Engineer: The target is the addiction module toxin RelE from Pandoraea: MPVARNRATETGQERIRIFVTRKFAGDARNAGIANDQLYKVAREWASRGVGGNPLGAGVVKARLRNGDFRALFLEKEEIWIIFAYLFDKQDEKNVGPKTLTGFKKLAKDFKNLPAKAFEEMLRSGALVEICKND

The starting nanobody, numbered sequentially along its chain, is: DVQLQESGGGSVQAGGSLTLSCTASGLTIGVEFEGWYRQAPGKERELIATILGGGKRWYKDSVQGRFIITRDNTGDNTKSTVTLQMNRLKPEDTAVYYCNTISFGLFNSTWGQGTRVTVSS

Backbone model:
């Protein structure tokens, strides 16, 4: 059982911003996973520390579509959540060790990007922001 | 796997120019980030320039107007070259320069080995 994360002292909850990669967006669309589920999962994790299994380095695994799918997302500065990898539980019960190691290295380097450079990345459209009521 | 090869470093007098190249292989599509960092002795590595999908560019204030990042995807689809044209170099630009790519789809953050740039006054 994943252990719920307590975030009772978190401030700035309404400022959290949620993004998907272009590949994740396509995979989610093909899997019938709507943006409102992604929004709810990210918000519950950010505000209450529930619904996710932290894997280290700011990488979190979460269940989607009644547990049929898993997503990996990363947190940056506790105000940005980026969904990046989606897999069907039937095809893959867990992330392989090489893939997880690579994603953790990626997450560490991504978290170290200066905020201004990250904002330009968002402006470029490399990541797609999702909002409430999408 | 993504592999990066850097070249073009060297020594130059202040006011001079250098062009750094970073050739990536194993990239066919869809990186979220390509950029140049530098690390001066005893300092932390700092991001100085990026080029993203669609050609959008970002520069750190200290290099804005002097450095130009470009991408050349000519040739086969398995290779990409990103260059950093560095003009009007100053002694404070002395550092080891690294290129980096981040691809969420490939679960990969890859760094080059670094190329040294020395700018003498």

Analyst: Every structure and binding outcome here is computed, not measured.

Engineer: With L52F in CDR2, does the binder retain less affinity than the starting design?

Analyst: No, it is predicted to hold more. Leucine and phenylalanine both lie against the target's helical residues E120, M121 and S124, so the broader ring probably covers the same patch more fully. This design becomes the parent.

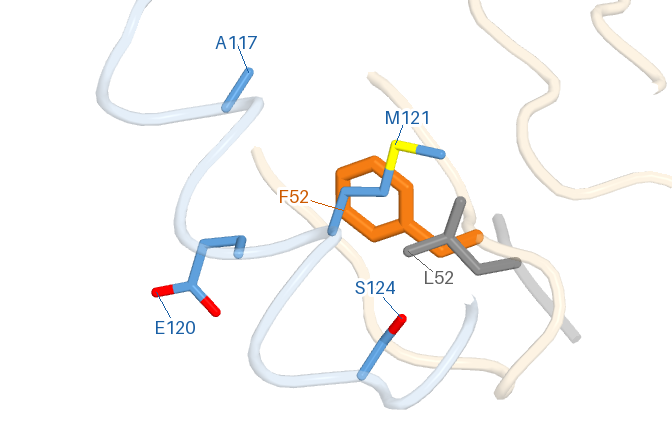
L52F near target A117, E120, M121 and S124, with the old side chain gray, the new one orange and the target's residues blue. Throughout, dashed lines are the polar contacts of just the one model drawn; some don't hold up in repeat predictions, and the text doesn't count them.

Engineer: If we swap in W58N in CDR2 and S103M in CDR3, does the binder hold on any differently?

Analyst: Yes, it loses hold in the prediction. The binder's W58 rests on target A117 and E120, whereas the smaller, polar asparagine meets K116 instead. Binder position 103 goes from grazing target L106 to having no lasting contact. Losing the tryptophan's broad face is a plausible cause, though the changes aren't separated. The parent stays.

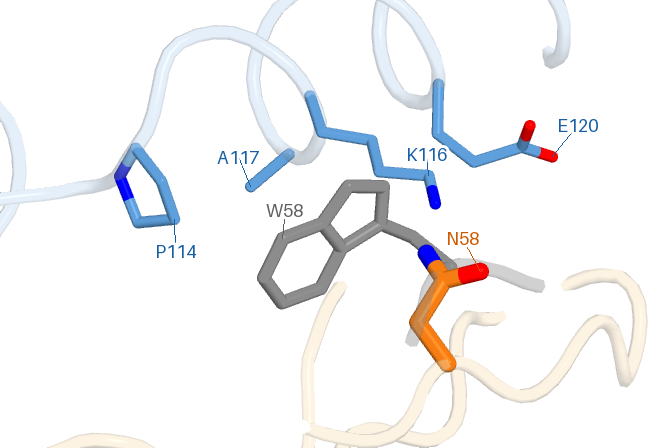
W58N near target P114, K116, A117 and E120.

Engineer: Do F52A in CDR2 and F104L in CDR3 enhance binding?

Analyst: No, they reduce predicted binding, so neither is kept. Alanine at 52 keeps target E120 but leaves M121 and S124. The binder's F104 sits among target T21, L74, A84, L106 and F110, a largely hydrophobic pocket. Leucine there gives up L74 and A84 for A126 and L127. Either missing ring could be responsible.

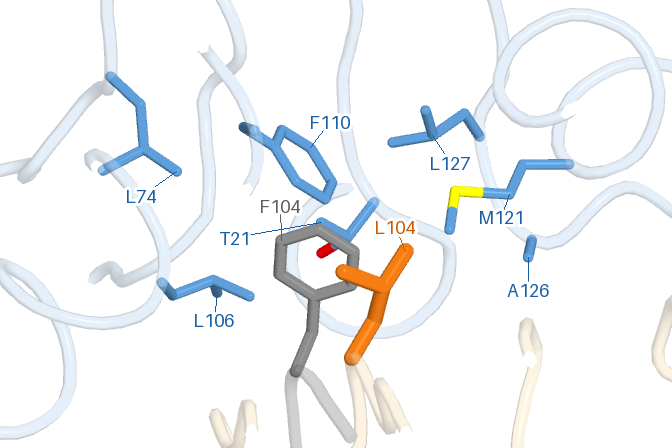
F104L near target T21, L74, L106, F110, M121, A126 and L127.

Engineer: Classify K56R in CDR2 with F107L in CDR3: enhancing, neutral or detrimental?

Analyst: Enhancing, by prediction. The binder's K56 touches target S124, while arginine also lies along R123 and forms a salt bridge with E120. Leucine at 107 keeps the phenylalanine's contacts with target Y85 and F103. The salt bridge is a tempting explanation, but the changes arrive together, and both pass into the new parent.

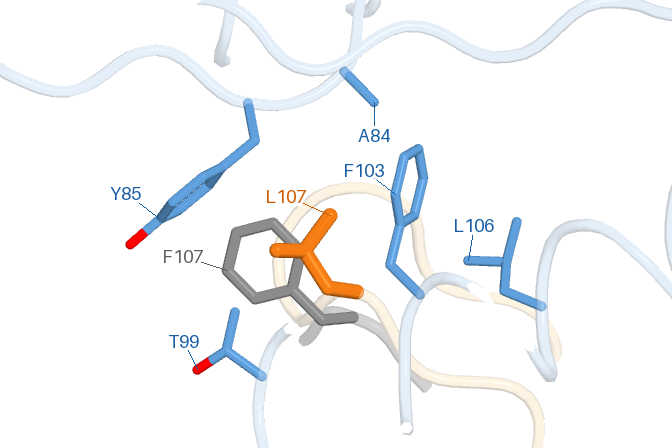
F107L near target A84, Y85, T99, F103 and L106.

Engineer: How would you describe the impact of R56K with L107N?

Analyst: Strongly negative, most likely. Lysine at 56 touches target E120 without the salt bridge. Polar asparagine at 107 leaves the target's Y85 and F103 rings and only brushes K98. The modelled binder shifts, losing contacts with target L113 and P114, while its framework Y37 hydrogen-bonds to target K105 and D109. Since the earlier designs manage with lysine at 56, I suspect the asparagine more. We keep the parent.

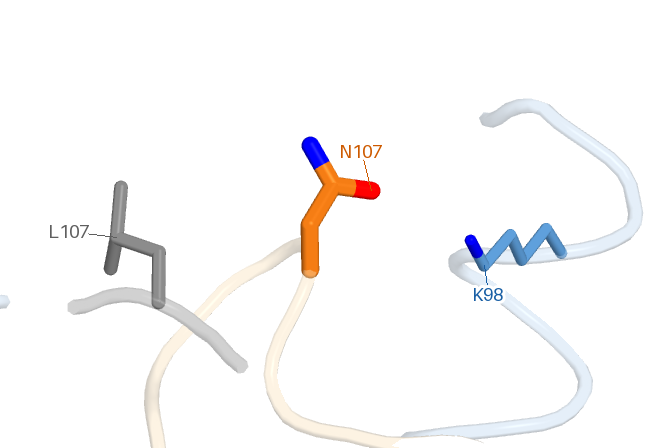
L107N near target K98, with the old binder laid onto the new pose.

Engineer: Does S109G in CDR3 hurt binding?

Analyst: Yes, it badly hurts predicted binding, and the binder has no reliable placement. In the parent, the serine touches target L106 and hydrogen-bonds to D109, while its backbone bonds to target K105. Glycine removes the hydroxyl and adds flexibility, which may unsettle this end of the loop. The serine stays.

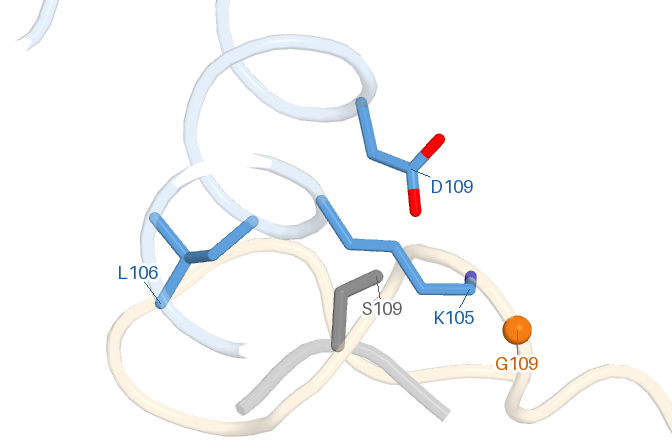
S109G near target K105, L106 and D109, with the variant laid onto the earlier design's pose.

Engineer: With R56F and F104S, does the design retain less affinity than the parent?

Analyst: Yes, far less is expected, and its position on the target is uncertain. Phenylalanine at 56 cannot make the salt bridge to target E120. Serine at 104 is too small and polar to replace a ring nestled among target L74, I82, A84, L106 and F110. Either loss could matter, and both changes are dropped.

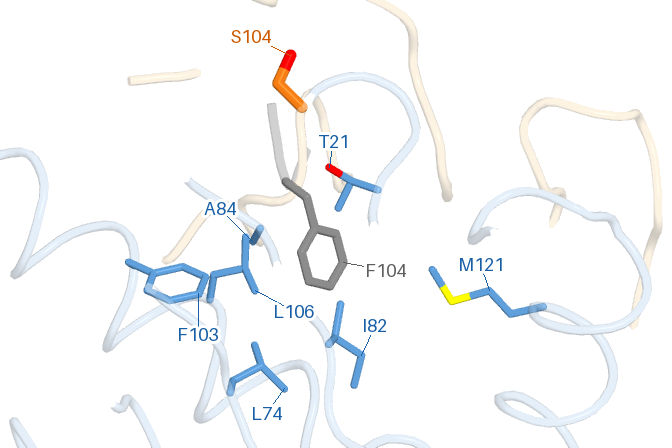
F104S near target T21, L74, I82, A84, F103, L106 and M121, with the variant laid onto the earlier design's pose.

Engineer: If we swap in L107Y, does the binder hold on any differently?

Analyst: Not really; the prediction is about the same. Tyrosine keeps the leucine's contacts with target Y85 and F103 and reaches K23, though the backbone bond from binder S109 to target K105 disappears. The site seems to accept a large aromatic as readily as leucine, which remains in the parent.

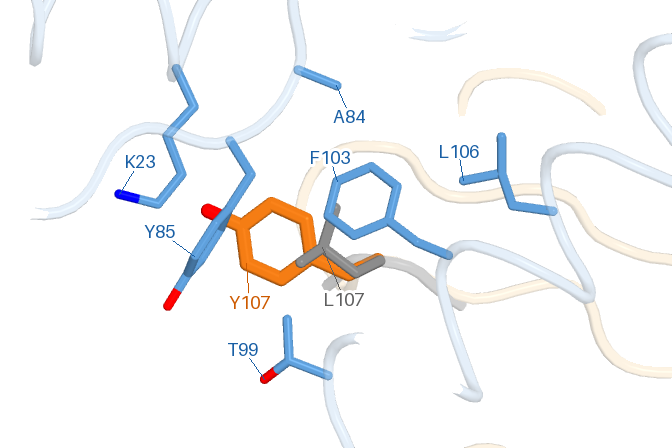
L107Y near target K23, A84, Y85, T99, F103 and L106.

Engineer: Does I102K in CDR3 enhance binding?

Analyst: No, it sharply reduces predicted binding, with no dependable arrangement of the complex. The isoleucine leans on target L106, a nonpolar partner. Lysine probably brings a charge where a greasy side chain is needed, so the isoleucine stays.

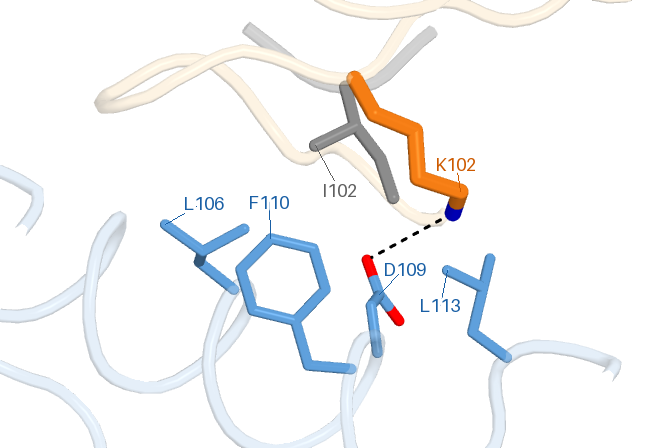
I102K near target L106, D109, F110 and L113.

Engineer: Is F52M enhancing, neutral or detrimental?

Analyst: Roughly neutral, as modelled. Methionine touches target E120, M121 and S124, just as phenylalanine does. A long, flexible hydrophobic chain apparently covers the patch about as well as a ring, so aromaticity seems optional. The parent keeps F52.

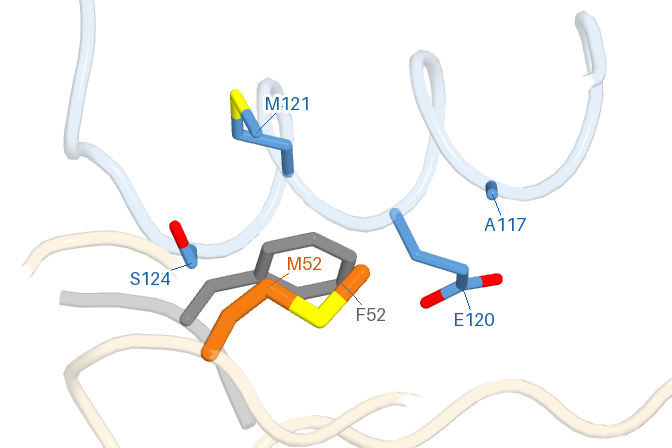
F52M near target A117, E120, M121 and S124.

Engineer: How would you describe the impact of E32M in CDR1?

Analyst: Very negative, most likely, and no trustworthy binding position emerges. The parent's glutamate touches target M121 and A126. Those nonpolar partners might seem to suit methionine, so the contacts don't explain this result. The glutamate stays.

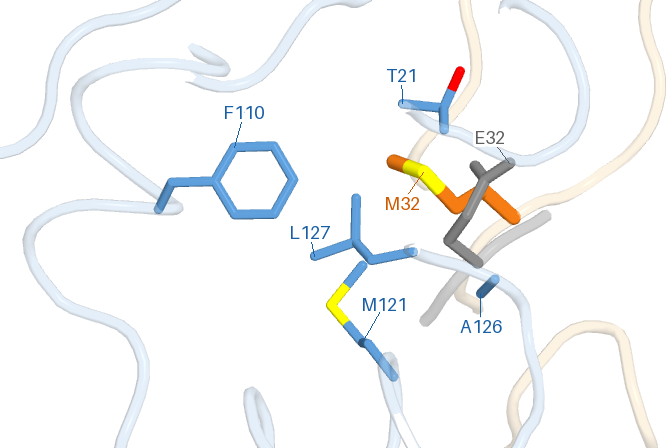
E32M near target T21, F110, M121, A126 and L127.

Engineer: Do S103T and L107A, both in CDR3, hurt binding?

Analyst: Yes, predicted binding suffers greatly, and the parent stands. Threonine at 103 loses the serine's faint touch on target L106. Alanine at 107 meets target G102 and F103 but no longer Y85, and binder F104 loses target L74 and A84. Too little bulk at 107 is a plausible cause, though the threonine may also disturb the loop.

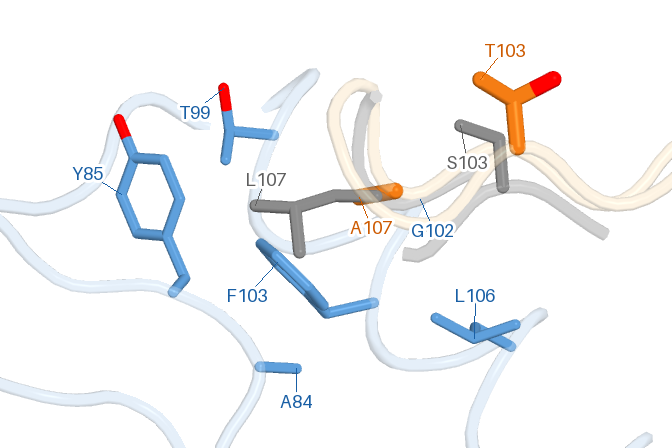
L107A and S103T near target A84, Y85, T99, G102, F103 and L106.

Engineer: Does the E32I design retain less affinity than the parent?

Analyst: Yes, much less in the prediction, again without a convincing placement. Branched isoleucine is no better a substitute beside target M121 and A126 than flexible methionine. That suggests the glutamate's charge or polarity matters, and we keep it.

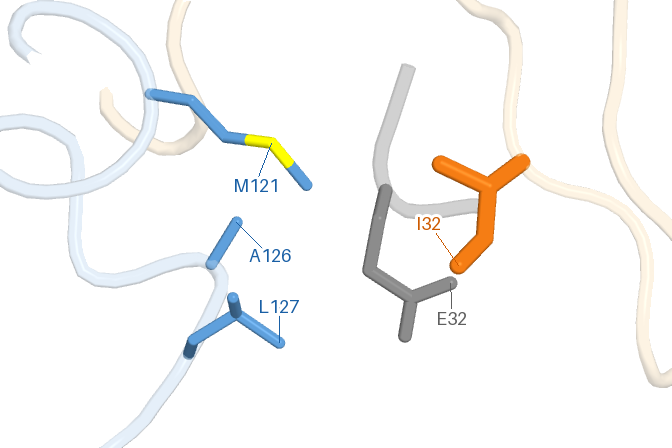
E32I near target M121, A126 and L127, with the variant laid onto the earlier design's pose.

Engineer: If we swap in G105I in CDR3, does the binder hold on any differently?

Analyst: Yes, it is predicted to hold on better. Glycine only skims target K23, while isoleucine settles against it, perhaps using the nonpolar stem of the lysine. It may also stiffen the loop. Binder F33 gains target M121, although binder E32 loses that contact and F104 loses target L74 and A84. This is the new parent.

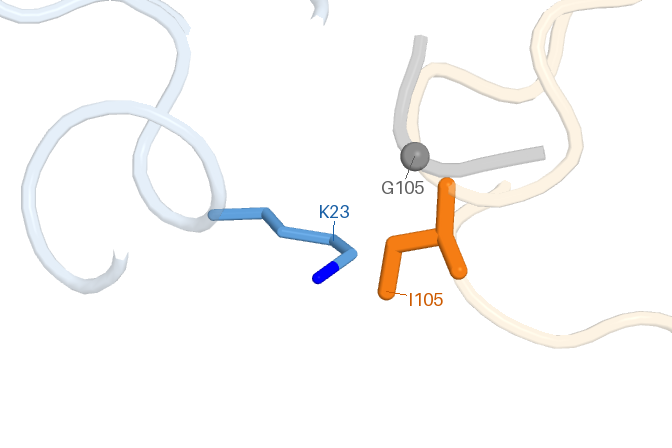
G105I near target K23.

Engineer: Do F33L in CDR1 and L107H in CDR3 enhance binding?

Analyst: No, they greatly reduce predicted binding. Leucine at 33 still touches target L113 and M121. Histidine at 107 keeps target Y85 and F103, including a backbone-to-backbone hydrogen bond with F103, but loses A84. Binder R56 and W58 also lose target S124 and A117, respectively. A smaller side chain at 33 or a more polar one at 107 may fit less snugly, but I can't divide the blame. Neither is kept.

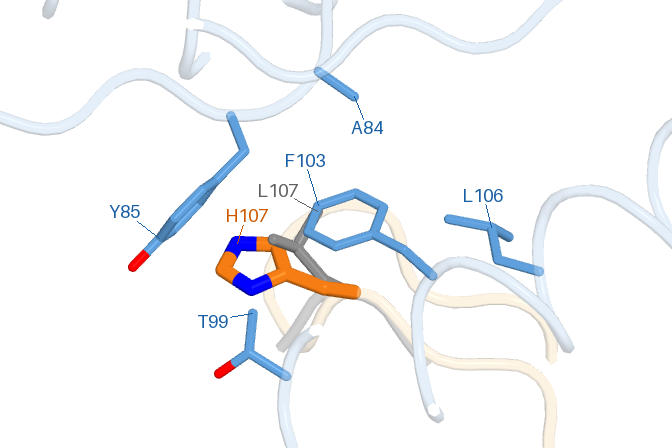
L107H near target A84, Y85, T99, F103 and L106.

Engineer: Classify I105D: enhancing, neutral or detrimental?

Analyst: Detrimental, by prediction. Aspartate touches target K23 as isoleucine does, but no salt bridge appears despite the opposite charges. Binder F33 and F52 both lose target M121. Nonpolar contact seems more useful here than a negative charge, so the isoleucine stays.

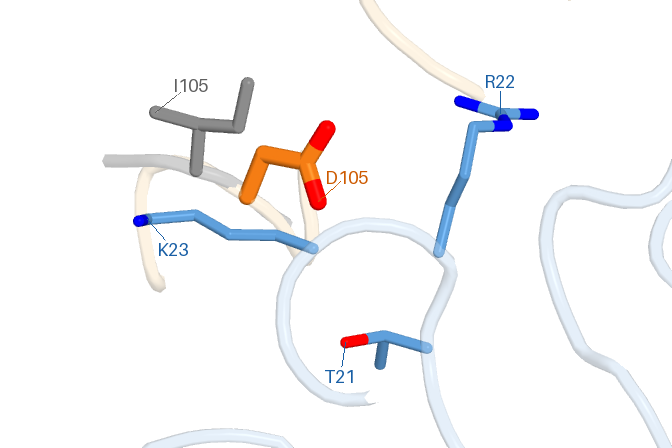
I105D near target T21, R22 and K23.

Engineer: Which design is best overall?

Analyst: The one carrying L52F, K56R, G105I and F107L, which is predicted to bind far better than the start, with a confidently modelled interface: DVQLQESGGGSVQAGGSLTLSCTASGLTIGVEFEGWYRQAPGKERELIATIFGGGRRWYKDSVQGRFIITRDNTGDNTKSTVTLQMNRLKPEDTAVYYCNTISFILLNSTWGQGTRVTVSS

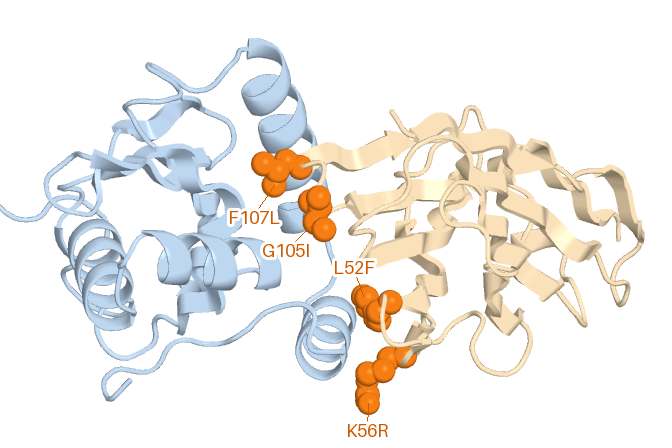
The whole final complex, with the target pale blue, the binder pale orange and the side chains that differ from the start as orange spheres.

Engineer: What does this target want from a binder?

Analyst: The predictions favor a hydrophobic CDR3, with I102 against target L106, F104 against T21, L106, F110 and L127, and I105 against K23. At binder position 107, leucine or tyrosine suits target Y85 and F103.

Along the target's later helix, they favor phenylalanine or methionine at binder position 52, covering E120, M121 and S124. The best design also has R56 paired with target E120, W58 over K116, A117 and E120, and F33 on L113 and M121, though none of these is tested alone.

Polar contacts complete the interface. The binder's S109 and framework W111 hydrogen-bond to target D109. In the final model, binder D1 forms a salt bridge with target K98, and binder E32 with target R22, which may explain why hydrophobic replacements at 32 fare so poorly.

Besides those replacements, the predictions argue against lysine at binder position 102, aspartate at 105 and glycine at 109. Less certainly, since the evidence comes from paired changes, they discourage shrinking the binder's rings at 33, 58 and 104, or putting a small or polar residue at 107.